# Designing a nanobody against a human cubilin CUB domain

The target is a CUB domain of human cubilin: CGGTFYMAEGIFNSPGYPDIYPPNVECVWNIVSSPGNRLQLSFISFQLEDSQDCSRDFVEIREGNATGHLVGRYCGNSFPLNYSSIVGHTLWVRFISDGSGSGTGFQATFMKI

The starting nanobody, numbered sequentially rather than by an antibody scheme: QVQLVESGGGLVRTGGSLRLSCAASGSTLKYYLMKWYRQAPGLQREWIATIFLSGRVYYASSVEGRFTGSRENEETVYLYLNNLEPEDTAVYYCEVDVALETETYWGQGTQVTVSS

Modelled complex:
């Protein structure tokens, strides 16, 4: 799971989607465009096990890389809103699942705008 | 204000075909991502297909091979429903993402009824 995308548009999902995602995984997606371009990230579906402060299963979105600007950290059944990059031309997405709890995961799209 | 109009639904026999269309209007920004969903009575809404501005289409596994999406232009997409079965009976909805907007927009839906 995970990887790096250089294309102008695409779709990606949690492992096992639309079935229940596996426990104890970490997936990282890097969405890379050229300088001067912006990216929009949208979710088609989102269902992760809920937890306080999204401390167990979550999706984390940042601009750039793992230490970049935090866009948000999401869990439960509420869809993350569409996000258009502000600072740069790279989005970093991480999915984490712990040893328990489950859901159908997520499916997301990206597009250069 | 963005408006979406779905059309092309109707009553059809098992094995039949229909063409649905969705037309968007009302924004000065691009309608870059158009999606089809359906909802049968008493069930959760099911994603069917996503059609990118480029015309590239991704399908749910439940309909791949039977349904075909296409994009005519920035504002209009189609969904061709082939080899319909009674379980395909549902209201079919179009959803659109507009560039730089955080919200998505939905149409009223079009009813598809497949008789056995």
């Amino acid at each position: 799971c995970g990887g790096t995308f250089y294309m102008a548009e695409g779709i990606f999902n949690s492992p096992g989607y639309p079935d229940i995602y596996p426990p104890n995984v970490e997936c990282v997606w890097n969405i890379v465009s050229s300088p001067g371009n912006r990216l929009q990230l949208s979710f088609i579906s989102f269902q992760l096990e809920d937890s306080q402060d999204c401390s167990r299963d979550f999706v984390e979105i940042r601009e750039g890389n793992a230490t970049g600007h935090l866009v948000g950290r999401y869990c439960g059944n509420s869809f993350p809103l569409n996000y258009s990059s502000i600072v740069g031309h790279t989005l970093w997405v991480r999915f984490i699942s712990d040893g328990s709890g489950s859901g159908t995961g997520f499916q997301a799209t990206f597009m250069k705008i | 204000q963005v408006q979406l109009v779905e059309s092309g639904g109707g009553l059809v026999r098992t094995g039949g075909s229909l063409r649905l269309s969705c037309a968007a209007s009302g924004s000065t920004l691009k309608y870059y991502l158009m999606k089809w969903y359906r909802q049968a009575p008493g069930l959760q809404r099911e994603w069917i297909a996503t059609i990118f501005l480029s015309g590239r289409v991704y399908y749910a596994s439940s309909v791949e091979g039977r349904f075909t999406g296409s994009r005519e232009n920035e504002e209009t997409v189609y969904l061709y429903l082939n080899n319909l079965e009674p379980e395909d009976t549902a209201v079919y909805y179009c959803e659109v993402d507009v560039a730089l907007e955080t919200e998505t927009y939905w149409g009223q839906g079009t009813q598809v009824t497949v008789s056995s």

Nothing here was measured in a binding experiment; all structures and outcomes are computed predictions.

## The rim around target Gln40 and Ile113

What does the swap L100F do in the binder's CDR3 loop? The design ranks about level with the start, which remains the current lead. Leu100 rests against target Ile113 and hydrogen-bonds through its backbone to target Gln40. Phenylalanine keeps these contacts and also reaches target Arg38 and Ser84. Losses elsewhere, including the bond from binder Tyr37 to the backbone of target Ile44, may offset the gains.

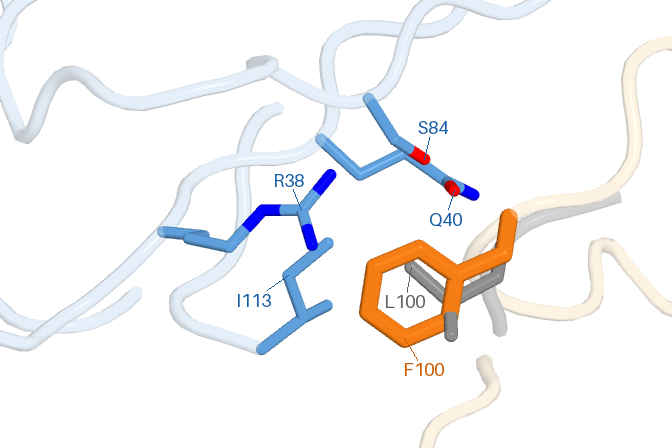
L100F beside target Arg38, Gln40, Ser84 and Ile113, with the old side chain gray, the new one orange and target residues blue. In every panel, a dashed line is a polar contact in that particular model; the description keeps to bonds found in a majority of the models.

How does tyrosine fare there, in L100Y? The modelled interface is neither better nor worse, so leucine stays. The ring adds contact with target Arg38 while keeping Ile113, but binder Val98 loses its backbone hydrogen bond to target Gln40.

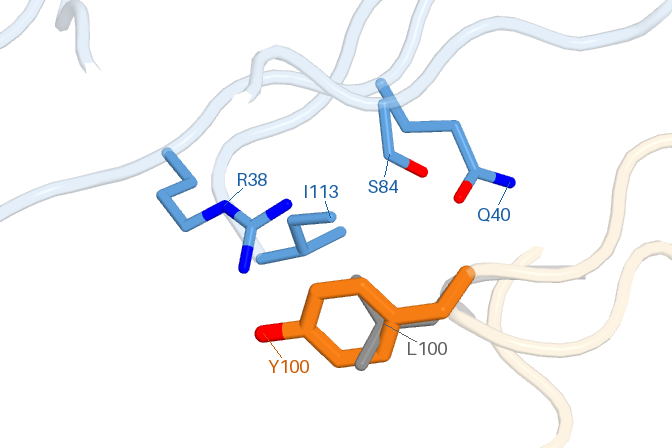
L100Y with target Arg38, Gln40, Ser84 and Ile113.

What happens when Y32N shortens a side chain in CDR1? Predicted binding is essentially unchanged, and the swap is set aside. Binder Tyr32 hydrogen-bonds to target Gln40 and Ser42 and lies against Gln40 and Met111. Asparagine retains the Gln40 bond and the Met111 contact, suggesting that the large ring is dispensable.

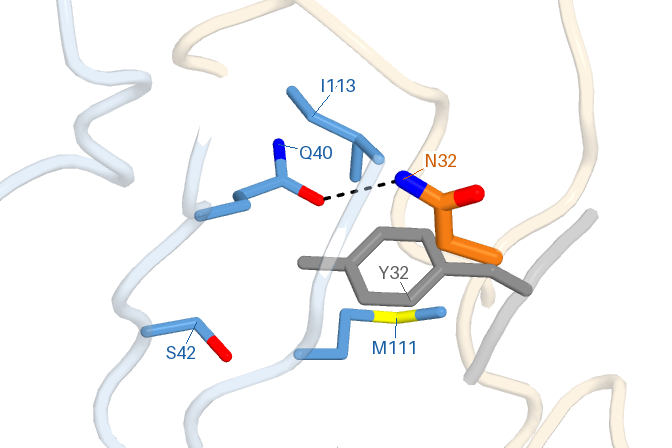
Y32N with target Gln40, Ser42, Met111 and Ile113.

How does a polar side chain do at binder position 100, with L100Q? This is a poorer predicted binder, and it cannot be placed reliably on the target. Since leucine, phenylalanine and tyrosine perform alike, the position probably prefers a substantial nonpolar surface near target Ile113.

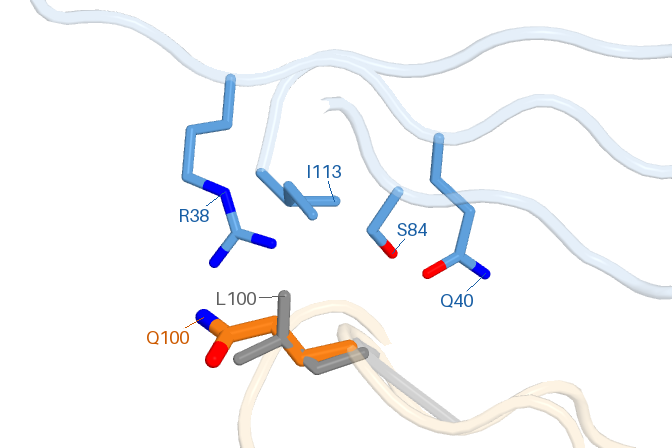
L100Q with target Arg38, Gln40, Ser84 and Ile113.

What about A99P, next door in CDR3? It ranks far worse. Binder Ala99 only grazes target Gln40, and the variant has no dependable bound arrangement to inspect. Proline restricts the backbone and removes an amide hydrogen, so it may disturb a loop whose neighboring residues bond to the target through their backbones.

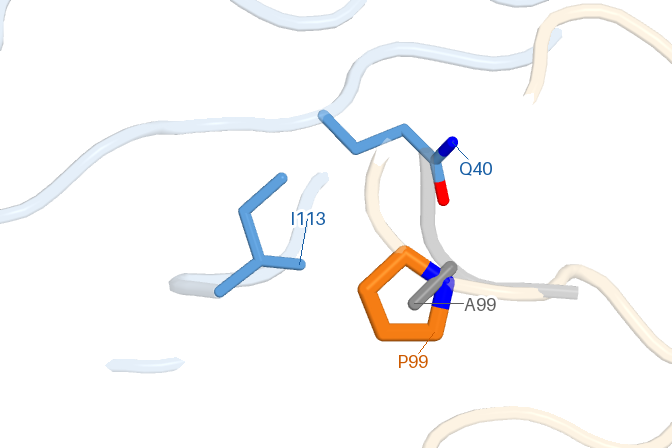
A99P near target Gln40 and Ile113.

## The target's strands and the adjoining loop

What does F52I do in the binder's CDR2? It is computed to be strongly unfavorable. Phe52 spreads across target Glu9, Gly10 and Thr109, whereas the isoleucine design has no trustworthy placement. Glycine leaves a strand's backbone exposed, and a flat ring plausibly covers such a shallow patch better than a branched chain can.

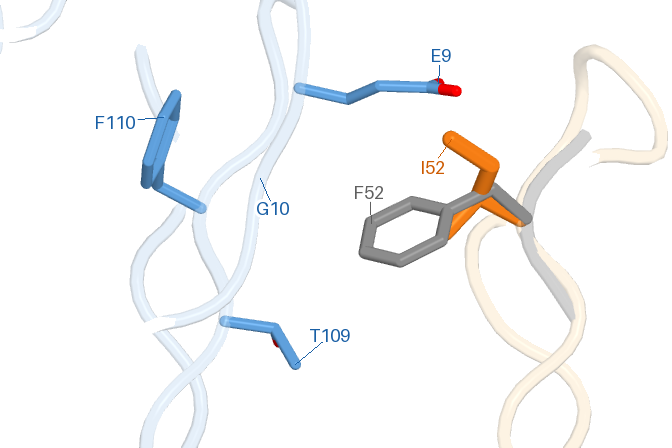
F52I, laid onto the earlier design's pose, with target Glu9, Gly10, Thr109 and Phe110.

What follows when D97F trades a CDR3 acid for an aromatic ring? The modelled interface deteriorates sharply. Binder Asp97 hydrogen-bonds to target Ser42; with phenylalanine, the binding geometry becomes uncertain. Either the missing polar group or the added bulk could be responsible, and this design cannot distinguish them.

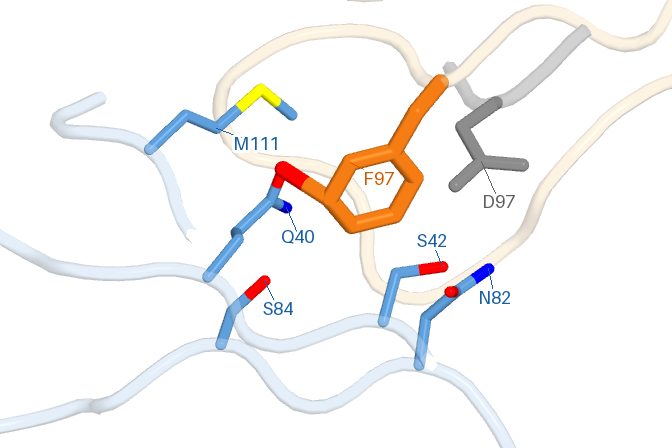
D97F with target Gln40, Ser42, Asn82, Ser84 and Met111.

How does the charge reversal E101R play out in CDR3? The design is predicted to bind much more weakly. Binder Glu101 makes only glancing contact with target Gln40 and Asn82, and the variant gives no reliable complex, so the contacts do not explain the result.

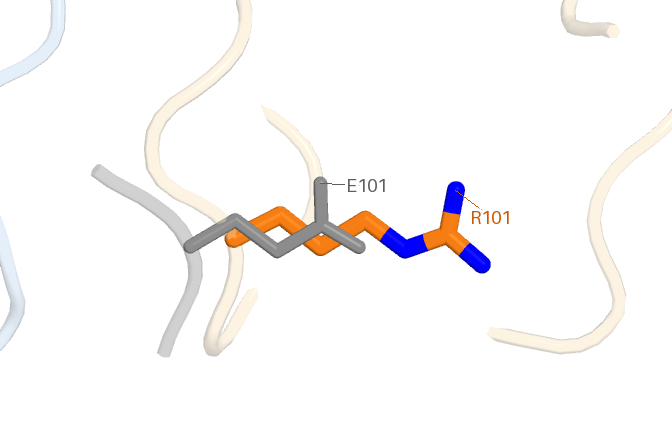
E101R, with no target residue close enough to be drawn.

What does threonine do in CDR1, with Y32T? This is a far better predicted binder, and it becomes the current lead. Thr32 keeps the hydrogen bond to target Gln40 and the contact with Met111, giving up the bond to Ser42. Binder Phe52 now reaches target Met111 too, while binder Leu100 leaves target Ile113 and moves its backbone bond from Gln40 to Ser84. Asparagine made the same direct contacts without benefit, so threonine's shape, branched at the first side-chain carbon (the beta carbon), may be what matters.

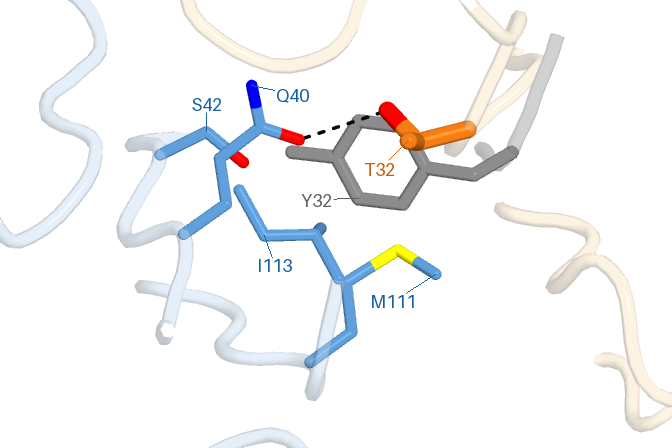
Y32T with target Gln40, Ser42, Met111 and Ile113.

With Thr32 carried forward, how does D97Y fare? It ranks far worse. In the current lead, Asp97 hydrogen-bonds to target Ser42 and Asn82, while the tyrosine design cannot be positioned with confidence. Both rings tried here do badly, with or without a hydroxyl, which suggests limited room.

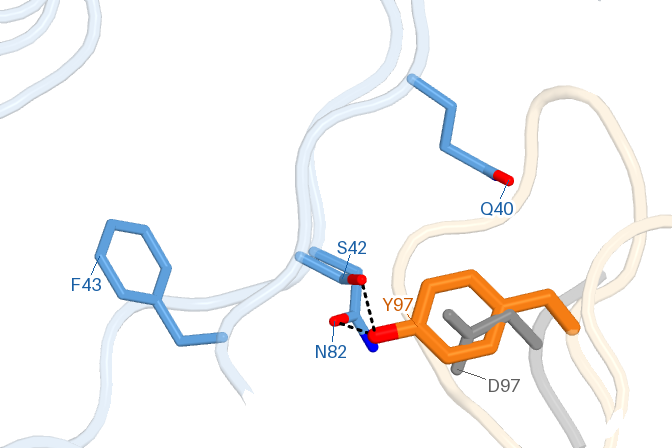
D97Y with target Gln40, Ser42, Phe43 and Asn82.

What comes of T102L, further along CDR3? The swap is computed to be highly unfavorable. Binder Thr102 touches target Leu81 and pairs backbone to backbone with Asn82. Leucine still touches Leu81, but the pairing disappears, as does the contact of binder Leu53 with target Met111. Threonine favors extended backbones and may hold this stretch in a shape suited to pairing.

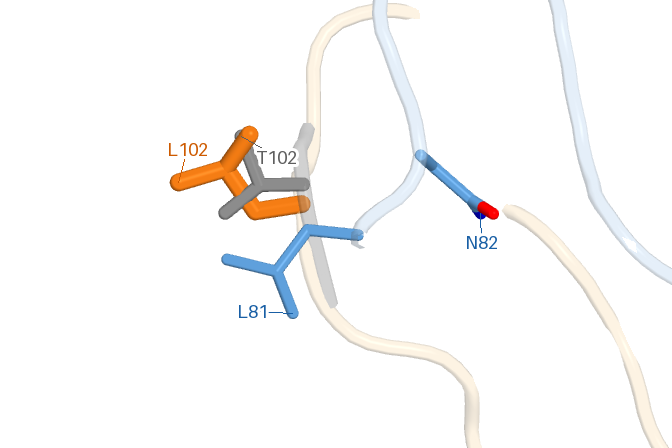
T102L beside target Leu81 and Asn82.

## CDR2 and the rim

What happens when F52L in CDR2 comes together with V98Q in CDR3? The result is a much poorer predicted binder. In the current lead, Phe52 covers target Glu9, Gly10, Ile11, Thr109 and Met111, and the backbone of binder Val98 bonds to target Gln40. The variant has no credible placement, and this design alone cannot assign the loss to either swap.

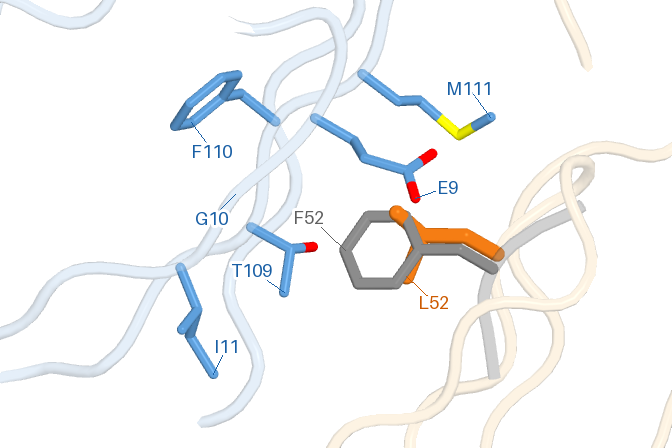
F52L with target Glu9, Gly10, Ile11, Thr109, Phe110 and Met111.

What about R56K, which exchanges one positive CDR2 residue for another? It ranks about the same, and arginine stays. Either side chain merely brushes target Glu9, consistent with a peripheral position. Whether the charge itself matters remains untested.

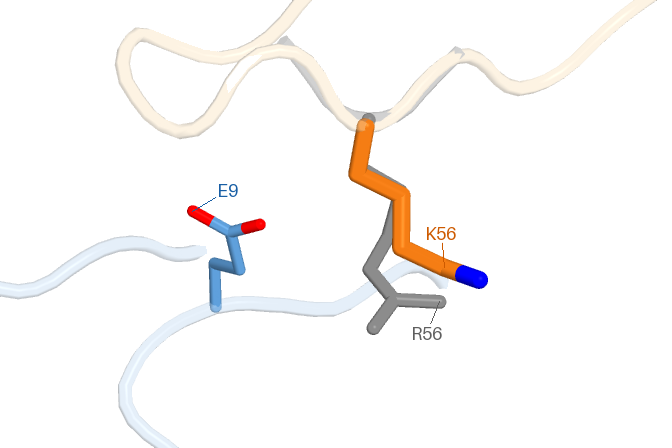
R56K near target Glu9.

How does CDR3 respond to the larger side chain of A99L? The modelled interface deteriorates. Leucine touches target Ile113, as Ala99 already does in the current lead. Meanwhile, binder Val98 and Leu100 lose their backbone bonds to target Gln40 and Ser84, respectively, and binder Leu53 leaves target Met111. The extra bulk may push the loop out of position.

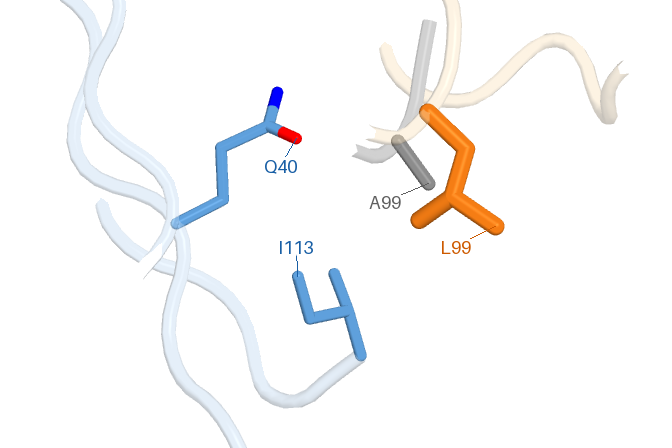
A99L with target Gln40 and Ile113.

What does T32I do in CDR1? Predicted binding holds roughly steady, so threonine is retained. Isoleucine gives up the hydrogen bond to target Gln40 but nestles against Gln40, Met111 and Ile113, with a mix of gains and losses elsewhere. Because isoleucine is also beta-branched, the tie supports the inference that shape matters more here than the hydroxyl.

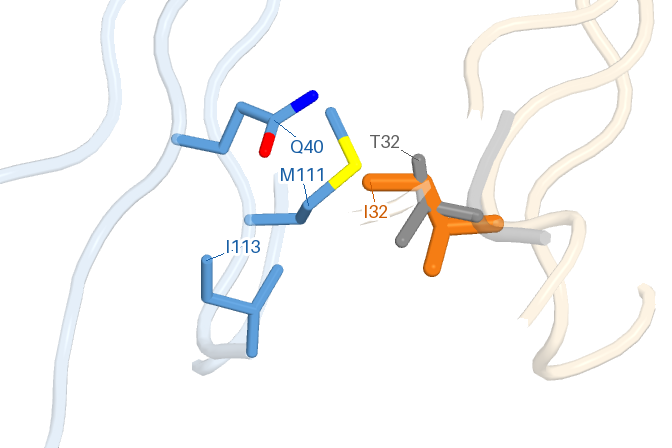
T32I with target Gln40, Met111 and Ile113.

## From target Asn82 across the strands

How do L100F and T104S fare together in CDR3? The design is predicted to bind more tightly, and both swaps join Thr32 in the current lead. Phe100 keeps leucine's contact with target Arg38 and backbone bond to Ser84, and adds packing against Ser84 and Ile113. Binder Ser104 hydrogen-bonds to target Asn82, which threonine scarcely reached, although binder Val98 loses its bond to target Gln40. L100F alone was neutral in the starting design, but neither swap is tested singly alongside Thr32, so the credit belongs to the pair.

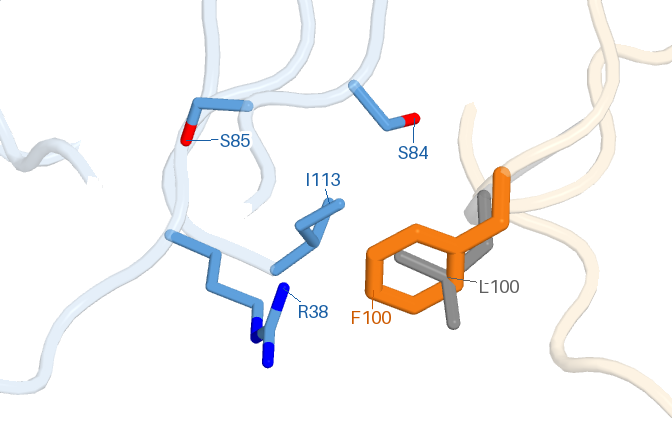
L100F with target Arg38, Ser84, Ser85 and Ile113.

What does V98Q do as a single swap? It is computed to be very unfavorable. Binder Val98 hardly meets target Gln40 in the current lead, and the variant's placement is unreliable, so direct contacts offer little explanation. Valine may instead support the shape of CDR3.

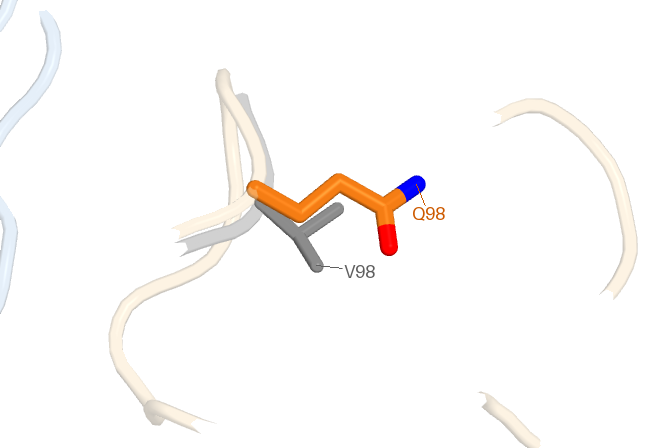
V98Q, with no target residue near enough to be shown.

And what does F52L do by itself? It ranks far worse. Binder Phe52 spans target Glu9, Ile11, Thr109 and Met111, while leucine reaches only Glu9. Binder Val98 and Ala99 regain contacts, apparently without compensating. Together with F52I, this suggests that the patch needs the breadth of a ring as well as nonpolar character.

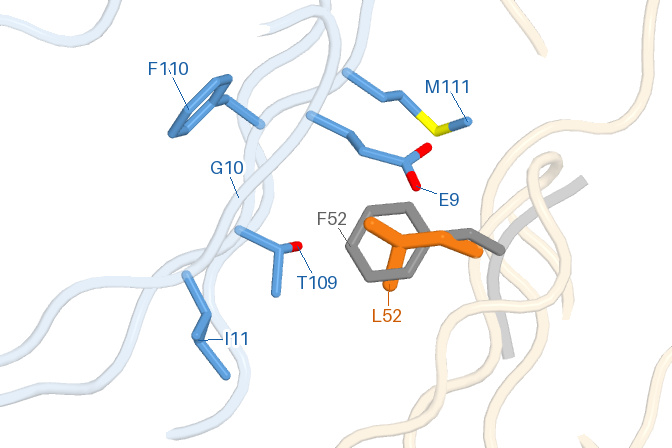
F52L among target Glu9, Gly10, Ile11, Thr109, Phe110 and Met111.

What happens when D97L puts an aliphatic side chain in place of the CDR3 aspartate? The modelled interface improves, and this design becomes the current lead. Hydrogen bonds to target Ser42 and Asn82 give way to packing against Gln40 and Asn82. Binder Val98 recovers its backbone bond to target Gln40 and binder Thr32 reaches target Ile113, while binder Leu33 leaves target Thr109. The aspartate's bonds are thus dispensable in this design. Leucine may avoid the cost of burying a charge while fitting where the larger rings, tried in earlier leads, could not.

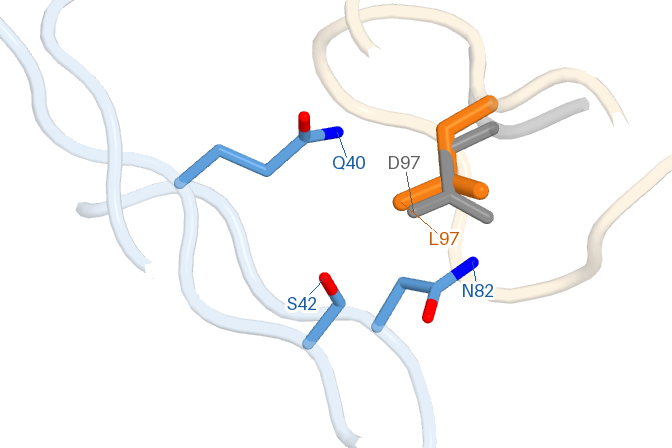
D97L with target Gln40, Ser42 and Asn82.

## The whole interface

The best design overall carries Y32T, D97L, L100F and T104S. It ranks far better than the start, and its interface is predicted with confidence.

Its sequence is: QVQLVESGGGLVRTGGSLRLSCAASGSTLKYTLMKWYRQAPGLQREWIATIFLSGRVYYASSVEGRFTGSRENEETVYLYLNNLEPEDTAVYYCEVLVAFETESYWGQGTQVTVSS

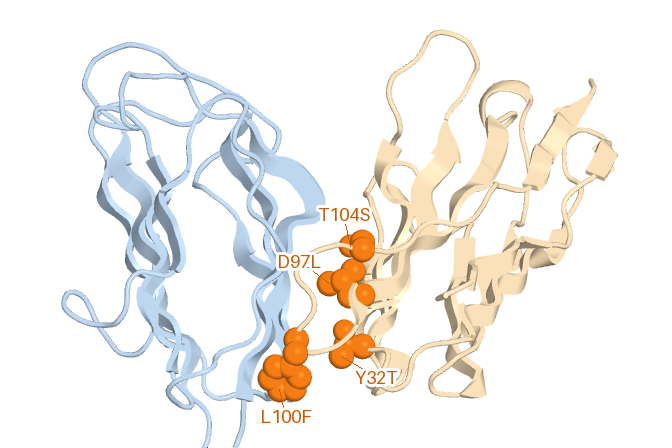
The final complex, with the target pale blue, the binder pale orange and side chains that differ from the start as orange spheres.

On the target's strands, the predictions favor a broad aromatic side chain at binder position 52, where phenylalanine covers target Glu9, Gly10, Thr109 and Met111. At binder position 32 they favor a beta-branched residue, threonine or isoleucine, against target Gln40 and Met111. Around these, binder Leu33 and Leu53 meet target Met111, binder Ser54 bonds to target Glu9, and binder Trp47 and Tyr58 touch target Ile44 and Ile11, respectively. These supporting positions were never varied, so their preferences are unknown.

In the binder's CDR3, the predictions favor leucine at 97, valine at 98, a small alanine at 99 and a large hydrophobic side chain at 100, with Phe100 and Ser104 favored as a pair. The loop's shape appears important, since binder residues 98, 100 and 102 use their backbones to bond to target Gln40, Ser84 and Asn82, respectively.

The binder swaps that the predictions argue against are leucine or isoleucine at 52, aromatic rings at 97, glutamine at 98 or 100, proline or leucine at 99, arginine in place of Glu101, and leucine in place of Thr102. Several of these replace residues that hardly touch the target, so sparse contact in CDR3 is no sign that a position is free to change.